# Tuning a minibinder against glutaredoxin

The starting design is a 67-residue minibinder that rests its first two helices and its opening loop against a largely helical face of the target, glutaredoxin. Every structure and binding outcome here is computed, and none has been measured.

Target sequence: MITIYTIPNCDGCRHAIALCKFKHVPYTVIELQSQTDIDQLHQKLGGNRNIRVPLAMHGDTYIGHLPELKKWVDEQTYK

Starting design: SNPPMSVPEFVEFFAFAKADGDETTMEEVTKYIAKNFSAKDFKKEFKKATDPKAIEAYEIIQKRLGI

The two are predicted to dock like this:
Amino acid sequence: MITIYTIPNCDGCRHAIALCKFKHVPYTVIELQSQTDIDQLHQKLGGNRNIRVPLAMHGDTYIGHLPELKKWVDEQTYK
Amino acid sequence: SNPPMSVPEFVEFFAFAKADGDETTMEEVTKYIAKNFSAKDFKKEFKKATDPKAIEAYEIIQKRLGI
């Protein structure tokens, strides 16, 4: 299960969602609505990562941003 | 399974692929549009488009499909 962290009116976020839809990757979306949400995500990831959207996780495993998600999706196709 | 994508969603995804230089995805999206929608339905949504990047993507897809 891919989790995509988003904000409103985010082209990159819509791109990540469309990628998962098109490639039939199971996903869910968590929209960050406040600085509190961002701070909680930052802390969940150990405080060492820049929080910018789209941000993708596979279960509890950090994938990264859109380029890393694209690579992850392509690698699933060849495994 | 996720819900199917609409014509505007496929077109936006095409535009994203074009910005990345991803010709393979552009061709795949074009094929899916041809398979899932009539030319009439595609043109109906094209008439509604106002975003310049979407309009450009509609124009390219229409040309590739010969409609």
């Amino acid at each position: 299960m891919i989790t995509i962290y988003t904000i409103p009116n985010c082209d990159g976020c819509r791109h990540a969602i469309a990628l998962c839809k098109f490639k039939h990757v199971p996903y869910t979306v968590i929209e960050l609505q406040s600085q509190t949400d961002i701070d909680q995500l930052h802390q969940k990831l150990g405080g060492n990562r820049n929080i910018r959207v789209p941000l993708a996780m596979h279960g509890d495993t950090y994938i990264g941003h859109l380029p890393e998600l694209k690579k992850w999706v392509d690698e699933q196709t060849y495994k | 399974s996720n819900p199917p994508m609409s014509v505007p969603e496929f077109v936006e995804f095409f535009a994203f692929a074009k910005a990345d230089g991803d010709e393979t995805t552009m061709e795949e999206v074009t094929k899916y549009i041809a398979k899932n929608f009539s030319a009439k339905d595609f043109k109906k949504e094209f008439k509604k488009a106002t975003d310049p990047k979407a309009i450009e993507a509609y124009e390219i897809i229409q040309k590739r499909l010969g409609i």

Binder residues M5, F10, F13, E28, V29 and Y32 gather around the target's F22, while binder F16 lies against target D11, R14 and H15. Salt bridges join binder E9, E12, D20 and E28 to target K21, R14, K70 and K23, respectively.

Each trial mutates the best design so far, called the reference, and its mutations carry forward only if the variant ranks higher.

## E9W and F16Y

In binder helix 1, E9 pairs with target K21, and F16 touches target D11, R14 and H15. Would a colleague be right to expect weaker binding from E9W with F16Y?

Yes, predicted binding is far weaker. The variant has no reliable placement on the target. Losing a salt bridge or crowding in a hydroxyl could be responsible, but the effects cannot be separated.

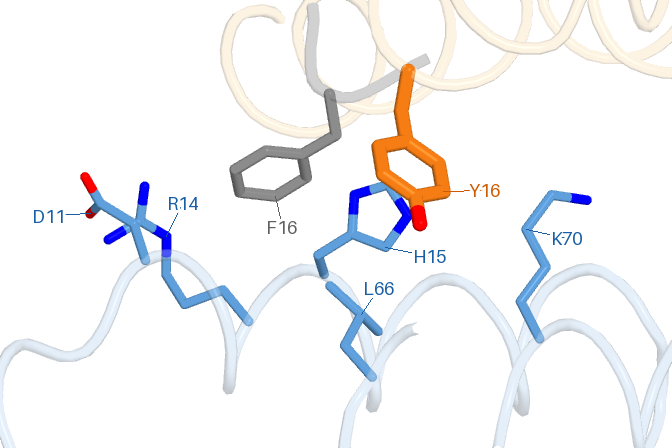
F16Y near target D11, R14 and H15, with the old side chain gray, the new one orange and target residues blue. In every panel, a dashed line is a polar contact in that particular model; the text follows the consensus of the predictions, so the two can differ.

## E9R and E28R

Binder E9 pairs with target K21, while E28, in helix 2, pairs with target K23 and touches F22. Should changing both to arginine be considered a downgrade?

Yes, a predicted downgrade. The binder shifts, and its M5 and F13 lose some contacts. R28 hydrogen-bonds to the backbone of target F22, but R9 sits beside the like-charged target R14. Positive charges probably suit this basic surface poorly.

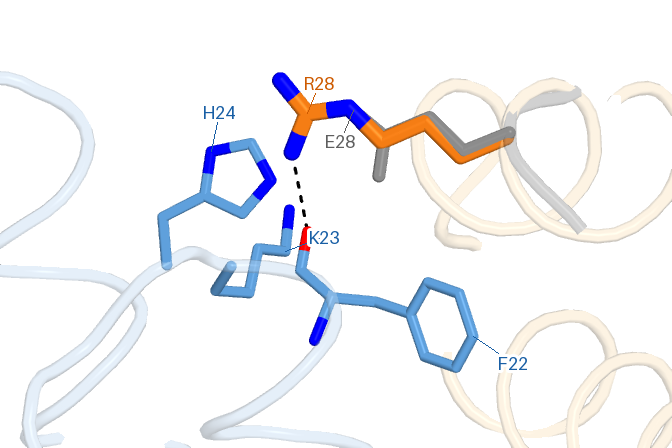
E28R near target F22, K23 and H24, with the old binder overlaid on the new pose.

## E28Q

Glutamine keeps the shape of binder E28, which meets target F22 and K23, but removes its charge. Does E28Q outperform the reference?

No, they are predicted to perform alike. Q28 still leans on target F22 without the salt bridge to K23, suggesting that this charge is dispensable.

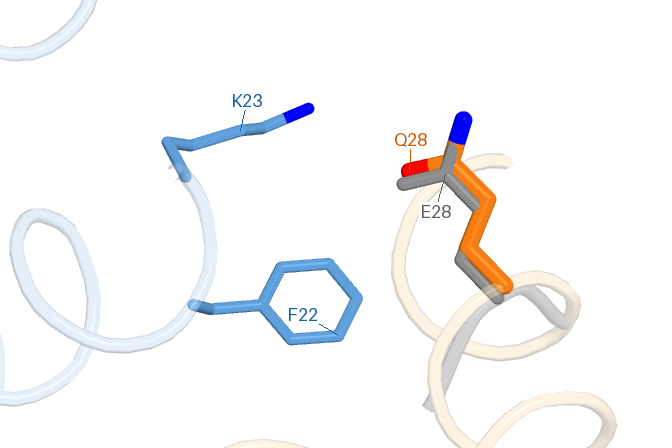
E28Q beside target F22 and K23.

## E28V

E28V puts a short, branched hydrophobe at the same binder position, facing target F22 and K23. Where does it land relative to the reference?

Far below it in predicted binding. V28 keeps contact with target F22 and loses the salt bridge, just as glutamine does, so contacts alone do not explain the drop. Valine's poor fit in helices or its lack of polarity may matter.

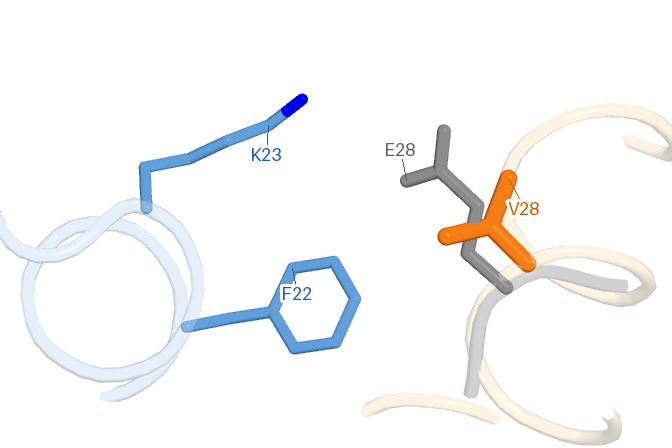
E28V beside target F22 and K23.

## M5I and F16N

From the binder's opening loop, M5 reaches target A18, K21 and F22, while binder F16 covers D11, R14 and H15. Do M5I and F16N leave affinity intact?

No, predicted affinity drops sharply, and the binder's position becomes uncertain. Losing the aromatic ring is a plausible cause, though branching at position 5 could contribute.

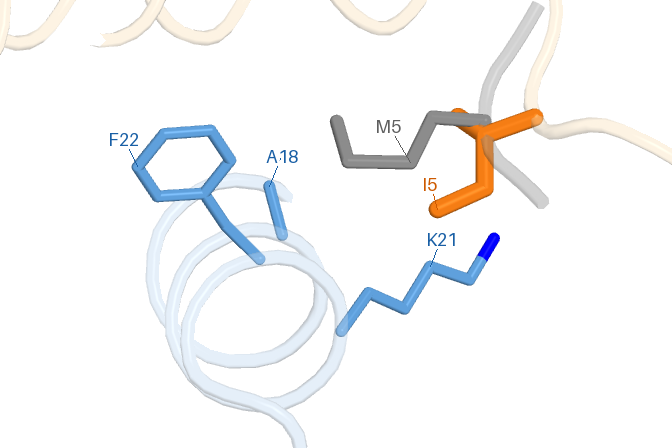
M5I near target A18, K21 and F22, with the variant overlaid on the reference pose.

## F16S

F16S alone swaps the binder's ring against target D11, R14 and H15 for a small polar group. Is it true that this variant binds more poorly?

Yes, it is predicted to bind far more poorly, with no dependable docking arrangement. The ring's broad surface appears to anchor this end of the interface.

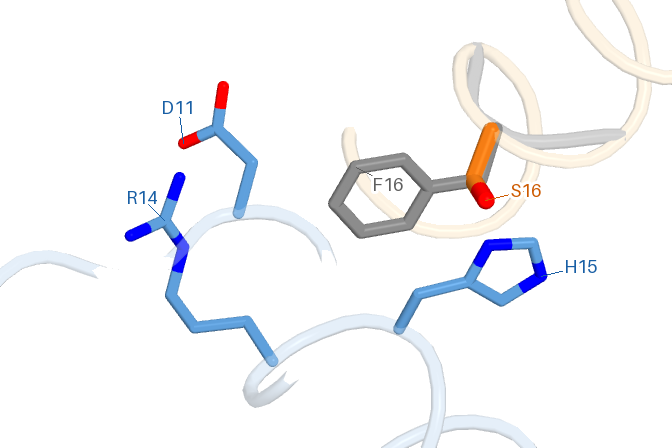
F16S near target D11, R14 and H15, with the variant overlaid on the reference pose.

## F16H

F16H offers target D11, R14 and H15 a smaller, more polar ring. Does that count as a downgrade?

Yes, modelled binding declines, though less than with serine. H16 retains only target H15, and binder E12 now lies near the like-charged target D11. Histidine seems to replace only part of phenylalanine's packing.

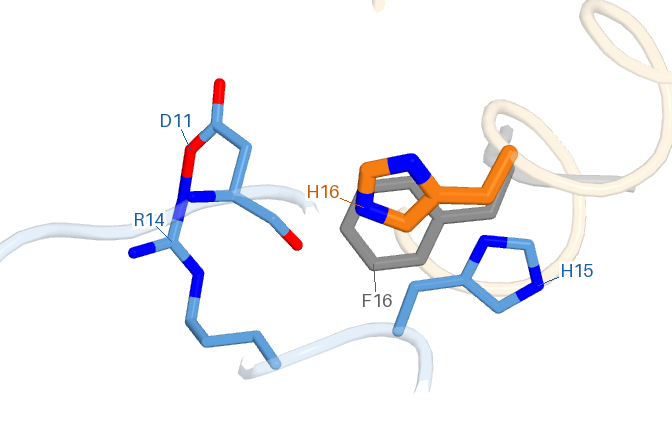
F16H beside target D11, R14 and H15.

## P3N and A17N

Neither P3, in the binder's opening loop, nor A17, in helix 1, touches the target consistently. Does a variant with asparagine at both outperform the reference?

Yes, it is predicted to bind better and becomes the reference. N3 grazes target K21, and N17 brushes target H15 and K70. Polar groups at the rim may help, but such faint contacts explain little, and neither mutation can claim the credit alone.

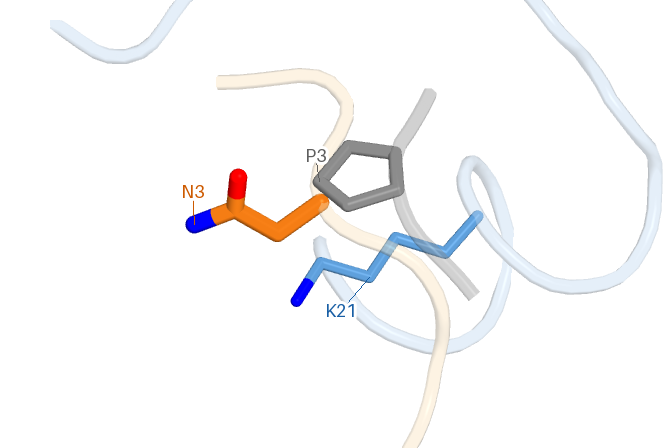
P3N beside target K21.

## E28M and Y32L

Binder E28 and Y32 both meet target F22 from helix 2, and E28 also pairs with K23. Where do E28M and Y32L together place the design?

Far below the reference, by prediction. Both new side chains still reach target F22, so contact alone is evidently insufficient. The cost may come from losing polarity at 28, the aromatic ring at 32, or both.

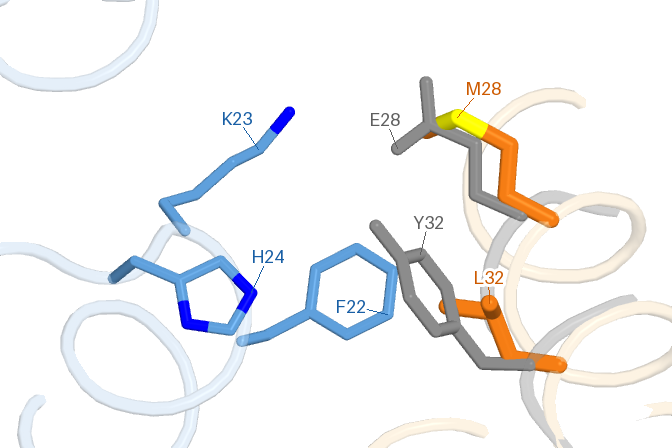
E28M and Y32L near target F22, K23 and H24.

## N2G and D20N

Binder N2 now only skims target Y27, while D20, in helix 1, pairs with target K70. Does affinity survive N2G with D20N?

No, computed affinity falls steeply, and no trustworthy bound arrangement emerges. A floppier loop and a neutralized acid are both possible causes.

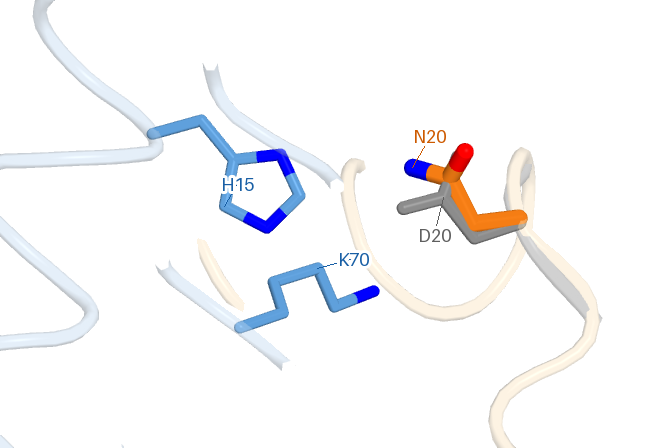
D20N near target H15 and K70, with the variant overlaid on the reference pose.

## F37I

F37 sits in a binder loop without lasting target contact. Suppose a colleague expects F37I to weaken binding: do the predictions agree?

No, predicted binding is stronger, and F37I joins the reference. I37 makes no steady target contact either, so the interface offers no explanation. An effect on the binder's own fold is possible.

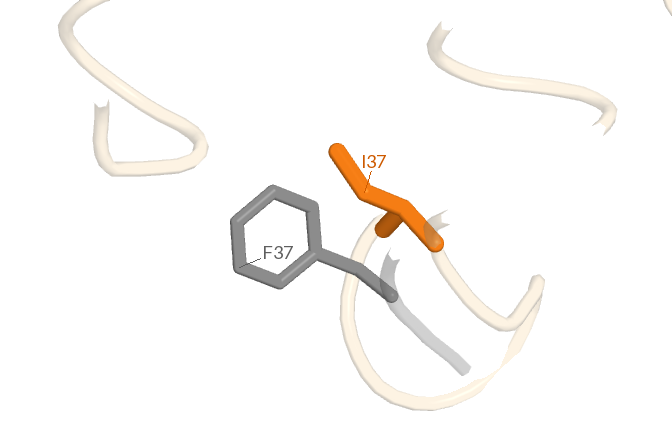
F37I, with no target residue near enough to draw.

## F16H and D20F

Binder F16 covers target D11, R14 and H15, and binder D20 pairs with K70. Should F16H with D20F be considered a step down?

Yes, a large predicted one. H16 misses target R14, while F20 trades the salt bridge for contact with target H15, L66, P67 and K70. F16H already hurts alone, and the added packing apparently fails to repay what is lost.

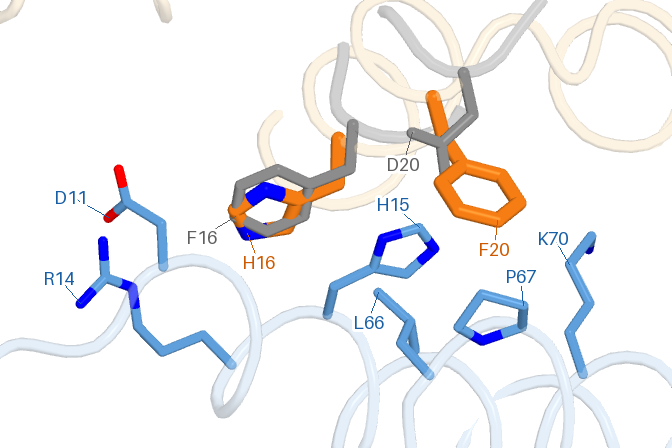
D20F and F16H near target D11, R14, H15, L66, P67 and K70.

## S1Q and D20S

The binder's S1 rests against target Y27 and makes a backbone hydrogen bond with it, while D20 pairs with target K70. Does S1Q with D20S beat the reference?

No, it is predicted to underperform. Q1 only brushes target Y27 and T28, and S20 has no stable partner. Either loss could account for the decline.

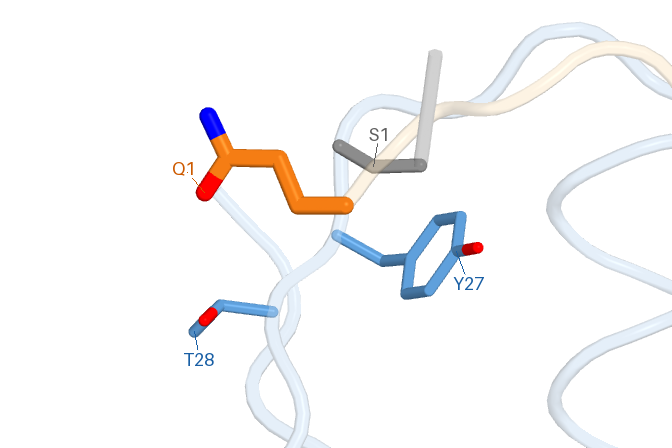
S1Q beside target Y27 and T28.

## N3Y

Binder N3 makes only glancing contact with target K21. Where does N3Y land relative to the reference?

On par in predicted binding, so N3 stays. Y3 finds no regular partner on the target, suggesting that the touch on K21 matters little.

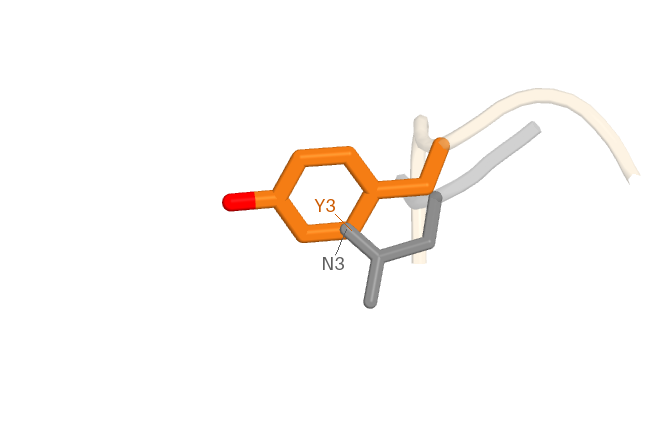
N3Y, with no target residue near enough to draw.

## F10L and A54I

F10, in binder helix 1, presses against target F22, while A54, in helix 4, has no consistent target contact. Do F10L and A54I leave affinity unchanged?

No, predicted affinity actually increases, and both carry forward. L10 still meets target F22, I54 stays off the interface, and binder M5 picks up contact with target A18. Leucine may let its neighbours settle better, or isoleucine may firm up the fold.

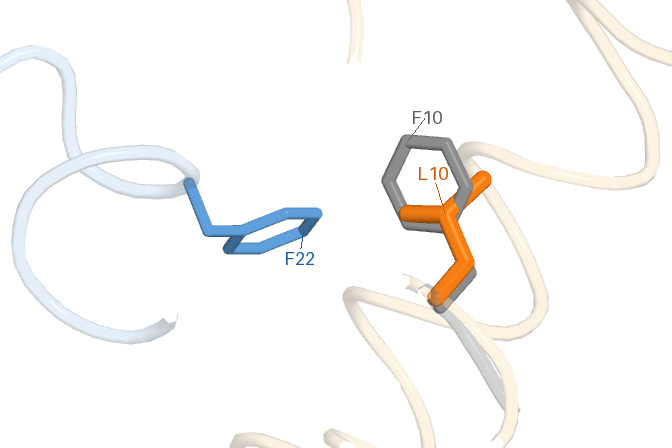
F10L beside target F22.

## F16W

F16W enlarges the binder's ring against target D11, R14 and H15. Is a colleague justified in suspecting poorer binding?

Yes, modelled binding is weaker. W16 keeps target R14 and H15 but loses D11. With smaller and larger replacements both falling short, this site appears to favor phenylalanine's particular shape.

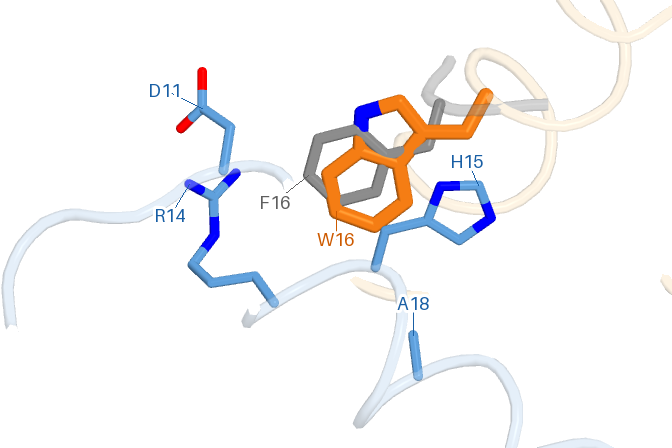
F16W near target D11, R14, H15 and A18.

## N17A and V29I

Binder N17 now hydrogen-bonds to target K70, and V29, in helix 2, touches target F22. Is N17A with V29I a downgrade?

No, it is essentially a lateral move in predicted binding, and the reference stands. I29 keeps target F22, while K70 loses both the hydrogen bond and its salt bridge with binder D20. Those links may be dispensable here, or isoleucine may offset their loss.

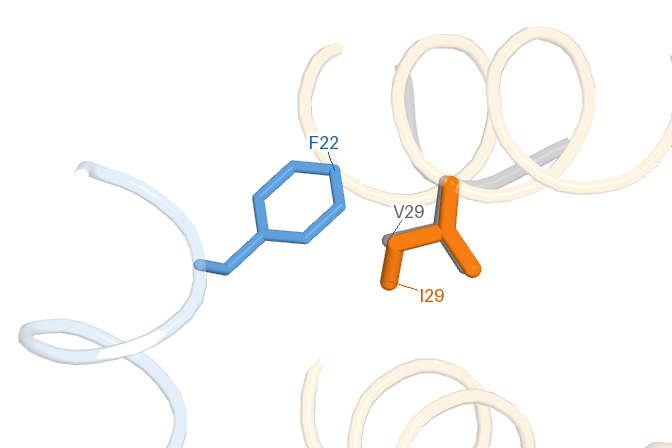
V29I beside target F22.

## E12W

E12, in binder helix 1, forms a salt bridge with target R14. Does E12W outperform the reference?

No, it is predicted to underperform by a wide margin. W12 spreads over target D11, R14 and H15, but the salt bridge disappears and binder F16 loses contact with R14. The bulky ring probably competes with F16 for the same patch.

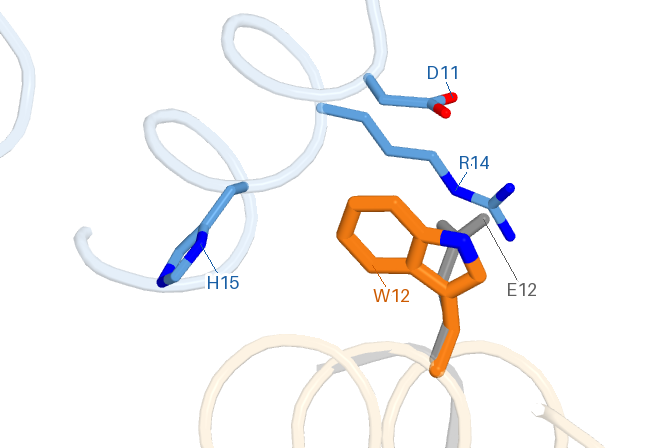
E12W beside target D11, R14 and H15.

## The final design and what the target wants

The best design carries P3N, F10L, A17N, F37I and A54I. It is predicted to bind far better than the start, and its interface is modelled with confidence.

Final sequence: SNNPMSVPELVEFFAFNKADGDETTMEEVTKYIAKNISAKDFKKEFKKATDPKIIEAYEIIQKRLGI

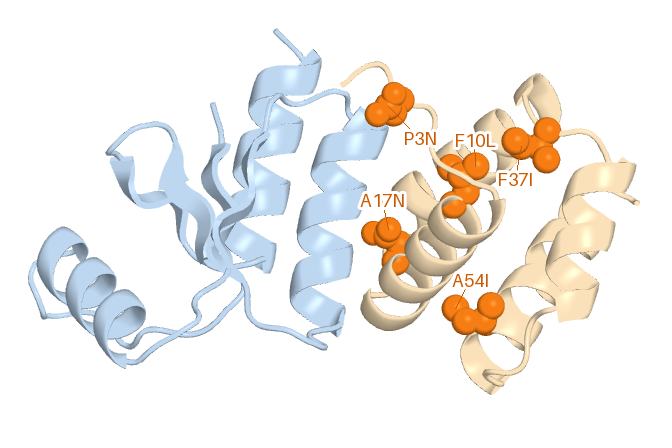
The final complex, with the target pale blue, the binder pale orange and side chains changed from the start as orange spheres.

The predictions favor a largely hydrophobic cradle around target F22, built from binder M5, L10, F13, V29 and Y32, with F13 also spanning target H15, A18 and L19. At binder position 16 they favor phenylalanine over serine, histidine or tryptophan. Position 28 appears to want a long polar side chain, either glutamate or glutamine.

Around this core, the predictions favor acids facing the target's basic residues: binder E9 with K21, E12 with R14, and D20 and D22 with K70, which binder N17 also reaches. Not every pairing appears essential, and changes away from the interface, such as F37I, can improve predicted binding too.

They disfavor valine at 28 and tryptophan at 12 and, on the weaker evidence of paired mutations, arginines at 9 and 28 or replacing D20. A bulky side chain that touches more of this target does not necessarily improve predicted binding.